Fitting a minibinder to a leucine-rich repeat protein

How can a small protein hold a surface that combines exposed backbone, greasy side chains and scattered charges? Hydrogen-bonding groups need partners when water is displaced, while nonpolar groups need a close fit. The target posing this problem is putative leucine-rich repeat-containing protein 28-like isoform X1 from Decapoda, possibly just one domain of it. All structures and binding effects here are computed predictions, with no experimental measurement behind them.

Target: MMLSDHNTDEQPPGELPEHQVKELLMEVRHQTILHWNYRRLRSLPKQLLEEGSHIRHIYLKRNLLTCLPENLGSLAQLTYCYLHGNLLKALPDSIGDVTCLQVLDVGNNKITSLPHSLAKLTSLRSLVAVYNKITSFPKDLCRLRSLSVLMLSGNNITHLPEAIGGLTGLQGLYIDHNQLKELPRSLATLPMLTRISCCCNSLTHLPAVTFVSRPT

Starting binder, 94 residues: MKKPKKEEDKLSLLIERTPEEITFFVFKGGIVSRYVQKPGSNELELKESKKITKEQFLKILKENGYLPDAEDPTELVEMDEKNPGIKPVPLSLK

Each variant is compared with the template, the best design so far. Replaced residues always belong to the binder, and the partners they touch belong to the target.

What happens with Leu11Phe and Pro19Glu, both in loops? Leu11 lies against target residues Leu203 to Leu206, sharing a backbone hydrogen bond with Leu203, while Pro19 grazes Arg214.

Result: The variant ranks worse. Phe11 keeps those contacts and Glu19 skims Thr216, but the binder's Leu13 and Val26 lose target Leu206. The larger ring may disturb neighboring packing, though it is not tested alone.

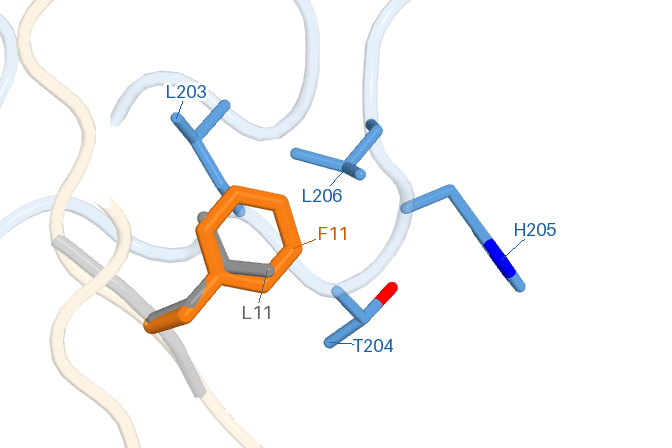
Leu11Phe beside target Leu203 to Leu206, with the old side chain gray, the new one orange and target residues blue. In every panel, a dashed line is a polar contact in that particular model; the text follows the consensus of the predictions, so the two can differ.

How do Ser12Asp, Leu67Met and Pro88Ser fare? Ser12, in strand 1, touches target Cys199 and hydrogen-bonds to the Cys200 backbone. In the loops, Leu67 meets Asp176 and Pro88 brushes Arg195.

Result: The ranking is about the same. Asp12 preserves serine's contacts, Met67 adds His177 and Ser88 remains peripheral, so the interface changes little.

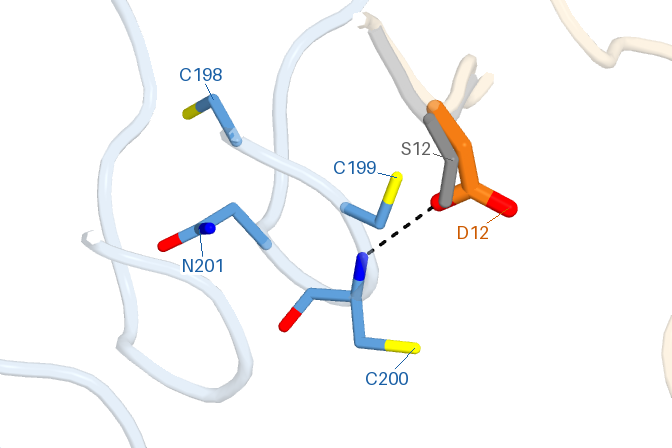
Ser12Asp near target Cys198 to Asn201.

What about Leu11Ile, Tyr66Arg and Asp80Gln? Leu11 lines the target's Leu203 to Leu206 stretch, loop residue Tyr66 rests on Arg195, and Asp80 in helix 2 has no steady partner.

Result: This variant ranks better and becomes the template, carrying all three replacements forward. Ile11 keeps leucine's contacts. Arg66 gains a backbone hydrogen bond with Ser197, despite sitting near the like charge of Arg195. Gln80 reaches Val149, and binder Glu81 forms a salt bridge with target Arg125. These additions may outweigh a few lost contacts, but no single replacement can be credited.

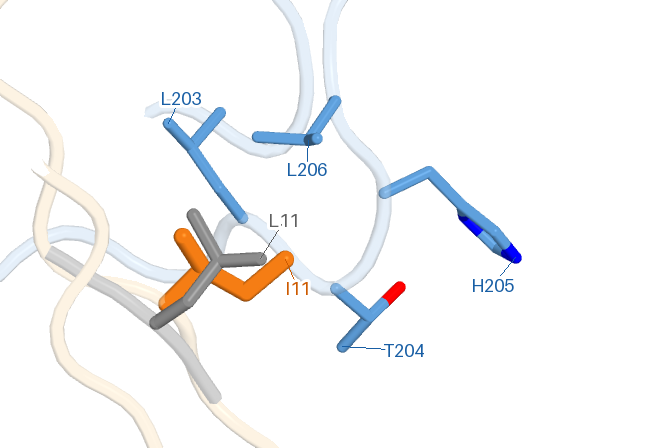
Leu11Ile alongside target Leu203 to Leu206.

Do Thr74Ser and Pro84Ala matter? Thr74 in helix 2 leans on target Tyr82, while loop residue Pro84 has no lasting contact.

Result: The variant ties with the template, or nearly so. Ser74 only brushes Tyr82 and Ala84 skims Gln171, while binder Gln80 gains a hydrogen bond to target Tyr174. Threonine's methyl group seems dispensable here.

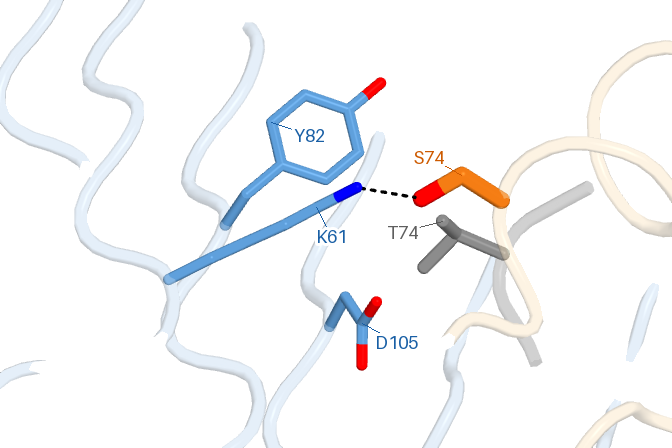
Thr74Ser near target Lys61, Tyr82 and Asp105.

What follows from Lys2Ser and Leu76Val? Lys2, in a loop, has no regular partner, whereas Leu76 in helix 2 contacts target Met151 and Tyr174.

Result: The ranking hardly moves. Ser2 stays free and the shorter Val76 just reaches Met151, suggesting that this packing contributes little.

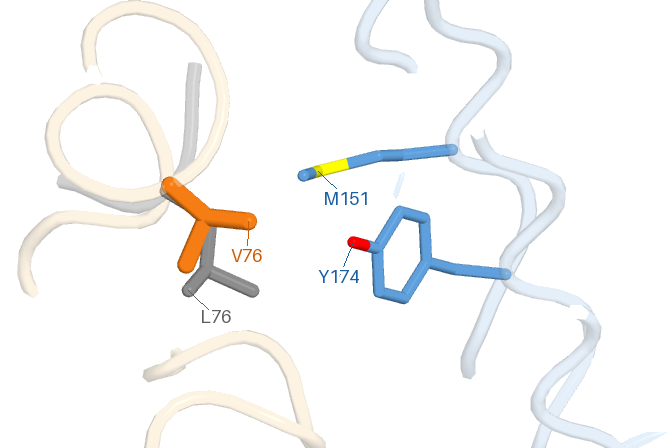
Leu76Val beside target Met151 and Tyr174.

How does the template respond to Leu14Ala and Glu71Pro? Leu14 in strand 1 covers target Arg195 and Ser197. Glu71 in helix 2 makes hydrogen bonds involving backbone with Arg62 and His84.

Result: It ranks worse, and the binder shifts position. Both new residues make only glancing contact, and the binder's Arg66 and Asp72 lose their links to target Ser197 and Lys61. Alanine removes nonpolar surface, while proline stiffens the chain and lacks a backbone NH. Either could be responsible.

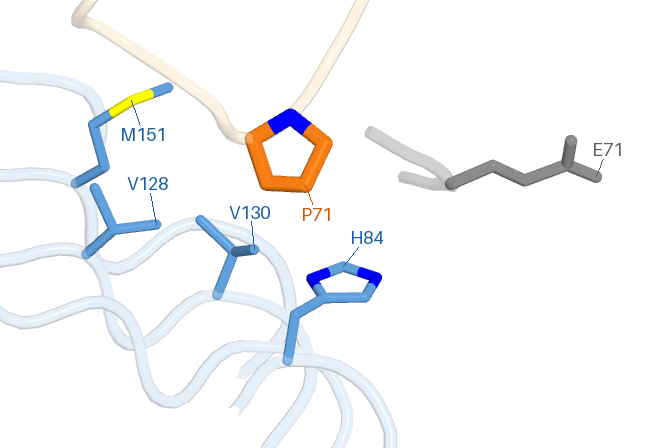
Glu71Pro near target His84, Val128, Val130 and Met151, with the old binder laid onto the new pose.

What do Ile15Tyr, Arg17Val and Gly40Leu do? In strand 1, Ile15 pairs its backbone with target Ile196 and nestles against Ile196 and Phe211. Arg17 pairs with Thr194 and hydrogen-bonds to the backbones of Leu190, Pro191, Leu193 and Val212. Loop residue Gly40 grazes Thr210.

Result: The variant ranks far worse, and the binder cannot be placed reliably. Tyrosine may be too bulky for the nonpolar space at position 15, but there are no dependable contacts to distinguish the three replacements.

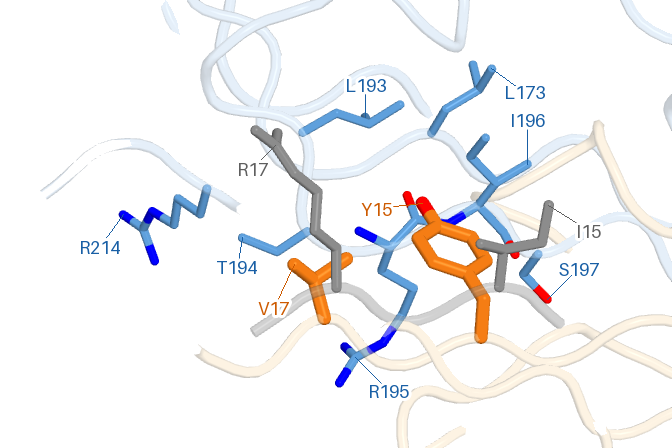
Arg17Val and Ile15Tyr near target Leu193 to Ser197, with the variant laid onto the earlier design's pose.

Where do Arg17Gln, Val26Ala and Val77Leu leave the design? Arg17 makes its network of bonds to target backbone, Val26 in strand 2 touches Leu206, and Val77 in helix 2 touches Val128 and Met151.

Result: It stays roughly level. Gln17 loses the network but retains backbone pairing with Thr194, which may be the more important interaction. Ala26 withdraws from Leu206 as binder Tyr35 and Leu44 take up that contact, and Leu77 moves to target Ser126 and Val149.

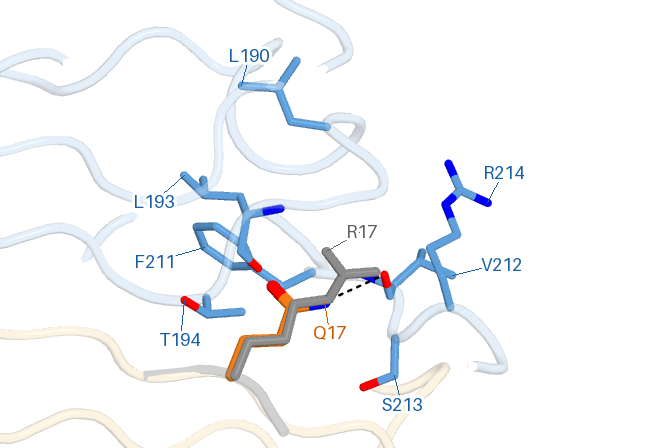
Arg17Gln among target Leu190, Leu193, Thr194 and Phe211 to Arg214.

What is the effect of Ile22Val and Glu81Arg? Ile22 in strand 2 sits against target Phe211 and Val212. Glu81 in helix 2 has a salt bridge to Arg125 and a hydrogen bond to Ser126.

Result: No clear difference in rank emerges. Val22 keeps Phe211, and Arg81 lies against Tyr80 instead of its old partners. The salt bridge seems optional, perhaps because water competes for these charges.

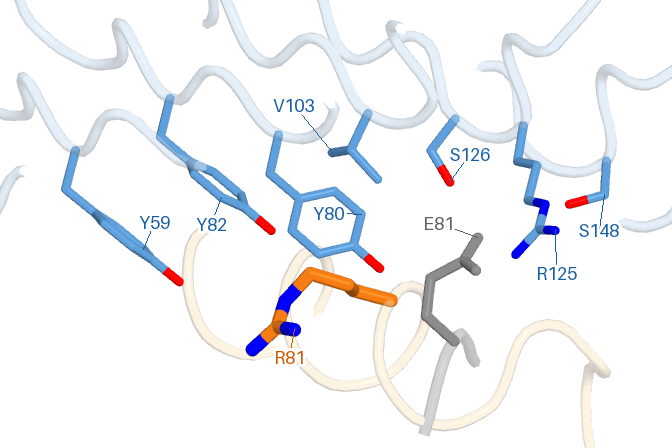
Glu81Arg near target Tyr80, Arg125 and Ser126.

How do Val77Pro and Glu78Ala, both in helix 2, compare? Val77 contacts target Val128 and Met151, while Glu78 skims Tyr82.

Result: The variant ranks much as the template does. Pro77 loses steady contact, but Ala78 finds Val149 and binder Met79 finds target Val128. This segment appears able to trade one set of contacts for another.

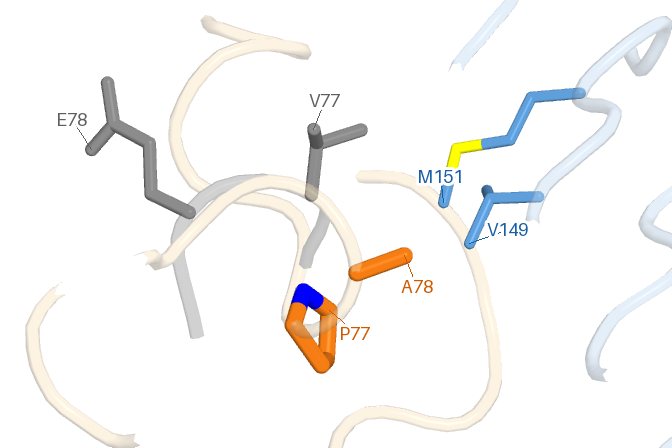
Val77Pro and Glu78Ala near target Val149 and Met151, with the old binder laid onto the new pose.

What comes of Arg17Met and Leu58Phe? Arg17 bonds to target backbone around Thr194, and Leu58 in helix 1 covers Cys199 and Cys200.

Result: The rank is essentially unchanged. Met17 keeps the Thr194 pairing and lies against Leu193 to Ile196, Phe211 and Arg214, so nonpolar contact may substitute for arginine's hydrogen bonds. Phe58 still covers both cysteines.

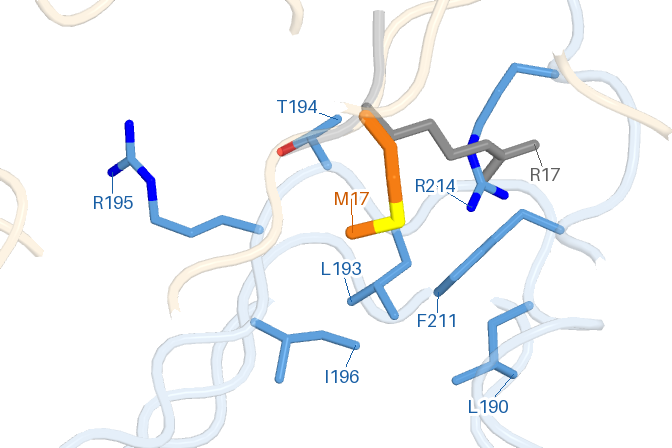
Arg17Met among target Leu193 to Ile196, Phe211 and Arg214.

What if Asp9Lys, Leu67Met and Leu76Val are combined? Loop residue Asp9 brushes target Leu203 and Thr204, Leu67 touches Asp176, and Leu76 touches Met151 and Tyr174.

Result: Together they leave the ranking about where it was. Lys9 remains marginal, Met67 adds Cys199, and Val76 loses steady contact, again suggesting that leucine's reach at 76 is unnecessary.

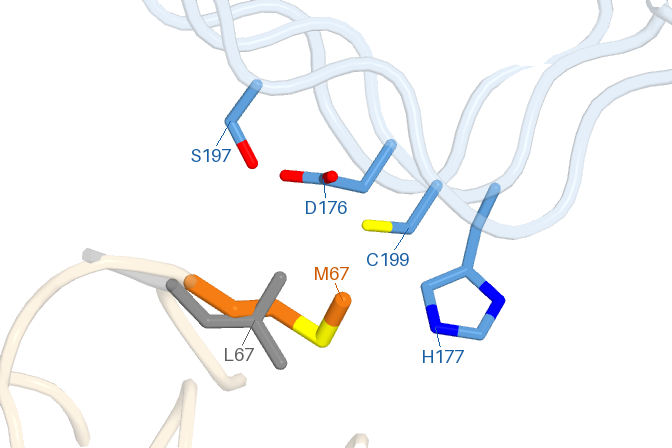
Leu67Met near target Asp176, His177, Ser197 and Cys199.

And Leu67Met with Pro73Ala? Leu67 meets target Asp176, while Pro73 in helix 2 rests on His84, Val128 and Val130.

Result: The pair ranks better, and both replacements enter the template. Met67 keeps Asp176, Ala73 retains only Val130, and binder Glu81 gains target Tyr80, while several other contacts disappear. The contacts do not readily explain the gain. Earlier variants containing Met67 ranked level, hinting that removing the rigid proline helps the helix settle, but Ala73 is not tested alone.

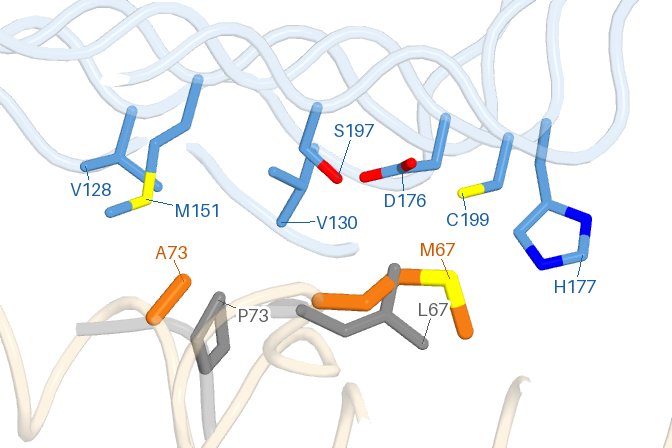
Pro73Ala and Leu67Met near target Val128, Val130, Asp176 and His177.

How do Arg66Val, Met67Tyr and Glu71Pro perform? Arg66 lies against target Arg195 and has a backbone hydrogen bond with Ser197. Met67 touches Asp176, and Glu71 now forms a salt bridge with Arg62.

Result: Their combination ranks worse. Val66 relieves the like-charge encounter but loses the Ser197 bond, Tyr67 has no steady partner, and Pro71 gives up the salt bridge. Both variants containing Pro71 rank worse, making it a suspect, although both also lose the Ser197 bond.

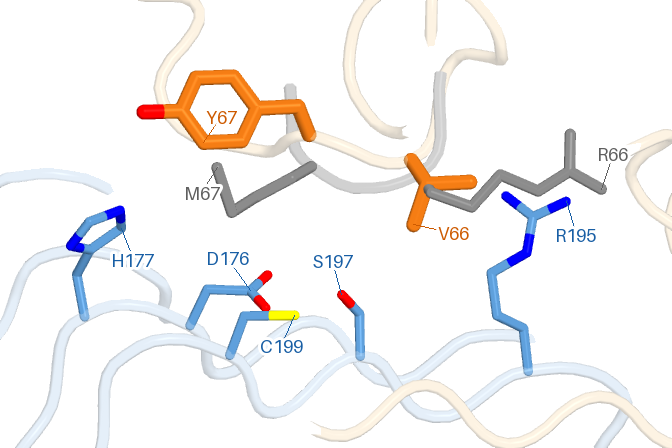
Arg66Val and Met67Tyr near target Asp176, Arg195 and Ser197.

What changes with Asp9Asn, Ile22Thr and Ser41Pro? Ile22 contacts target Phe211 to Ser213. In the loops, Asp9 grazes Leu203 and Thr204, and Ser41 grazes Thr210.

Result: In rank, very little. The loop contacts remain faint, and Thr22 keeps only Phe211. As with valine, a small branched side chain appears sufficient at 22.

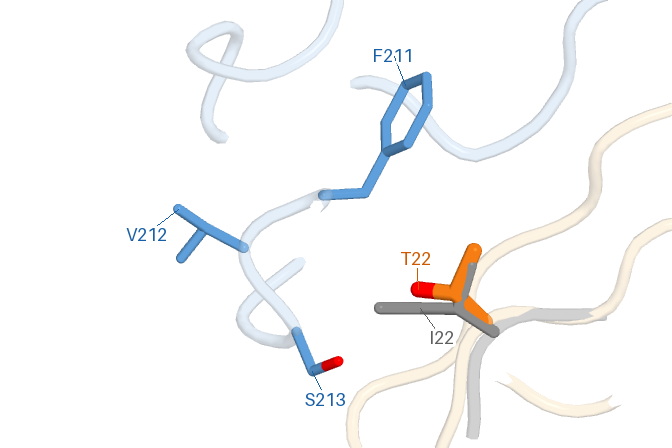
Ile22Thr beside target Phe211, Val212 and Ser213.

What about Arg17Ile and Ala70Lys? Arg17 holds its backbone network and sits near the like charge of target Arg214. Ala70 in helix 2 touches Tyr131.

Result: The two designs rank alike. Ile17 preserves the Thr194 pairing and contacts Leu193 and Phe211, while Lys70 adds Asn108 and a backbone hydrogen bond with His84. Since isoleucine branches as valine does, the earlier collapse more likely involves Ile15Tyr or Gly40Leu than Arg17Val.

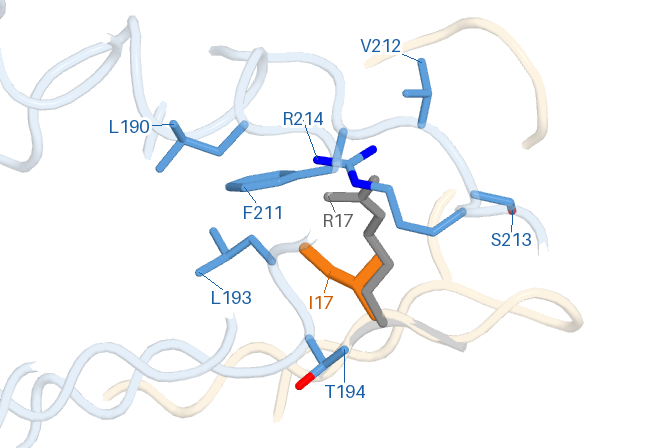
Arg17Ile among target Leu193, Thr194, Phe211 and Arg214.

How do Pro19Glu and Phe57Tyr affect the design? Pro19 skims target Arg214 and Pro215, and Phe57 in helix 1 just reaches Cys199.

Result: The ranking holds about steady. Neither new residue has a lasting partner. Tolerance of Glu19 here points toward Phe11 as the liability in the first variant, although the templates differ.

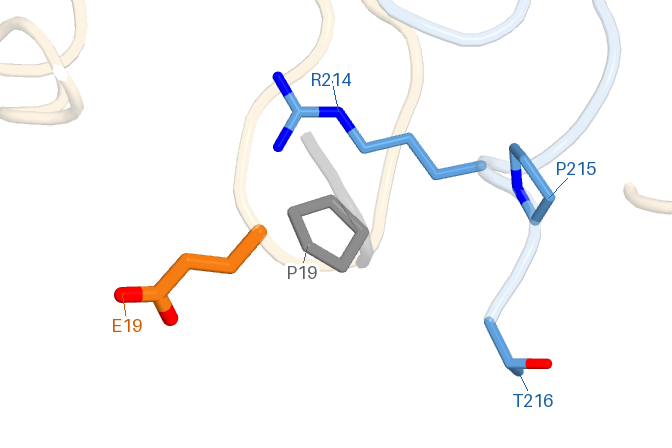
Pro19Glu near target Arg214, Pro215 and Thr216.

The best design overall carries Leu11Ile, Tyr66Arg, Leu67Met, Pro73Ala and Asp80Gln. It ranks better than the start, and its interface is predicted with confidence.

Final binder: MKKPKKEEDKISLLIERTPEEITFFVFKGGIVSRYVQKPGSNELELKESKKITKEQFLKILKENGRMPDAEDATELVEMQEKNPGIKPVPLSLK

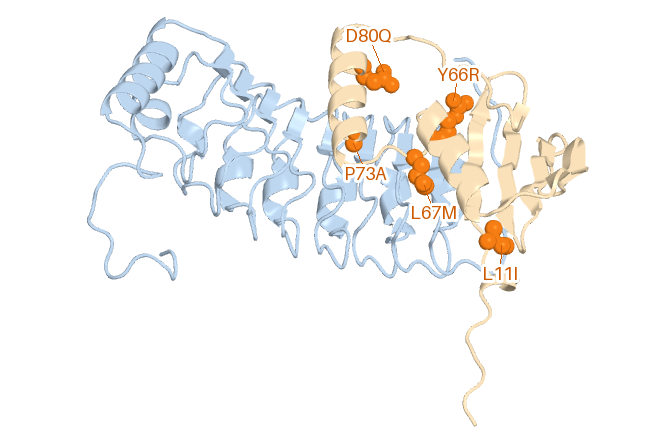
The final complex, with the target pale blue, the binder pale orange and side chains that differ from the start as orange spheres.

For this target, the predictions favor a strand whose binder positions 11, 13, 15 and 17 pair through backbone with target Leu203, Cys198, Ile196 and Thr194. Aliphatic side chains at 11 and 13 to 15, supported by binder Phe24, suit the surface around target Ile196, Leu203, Leu206 and Phe211, while binder Glu16 complements target Arg195. Position 17 accepts arginine, glutamine, methionine or isoleucine, all with the pairing intact.

Farther along the binder, the favored combination has arginine at 66, methionine at 67, glutamate at 71 facing target Arg62, and alanine at 73 against target Val130. The rest of helix 2 is forgiving where tested. The main things to avoid are aromatic bulk at 11 or 15, alanine at 14 and proline at 71, with the caution that each appears only alongside other replacements.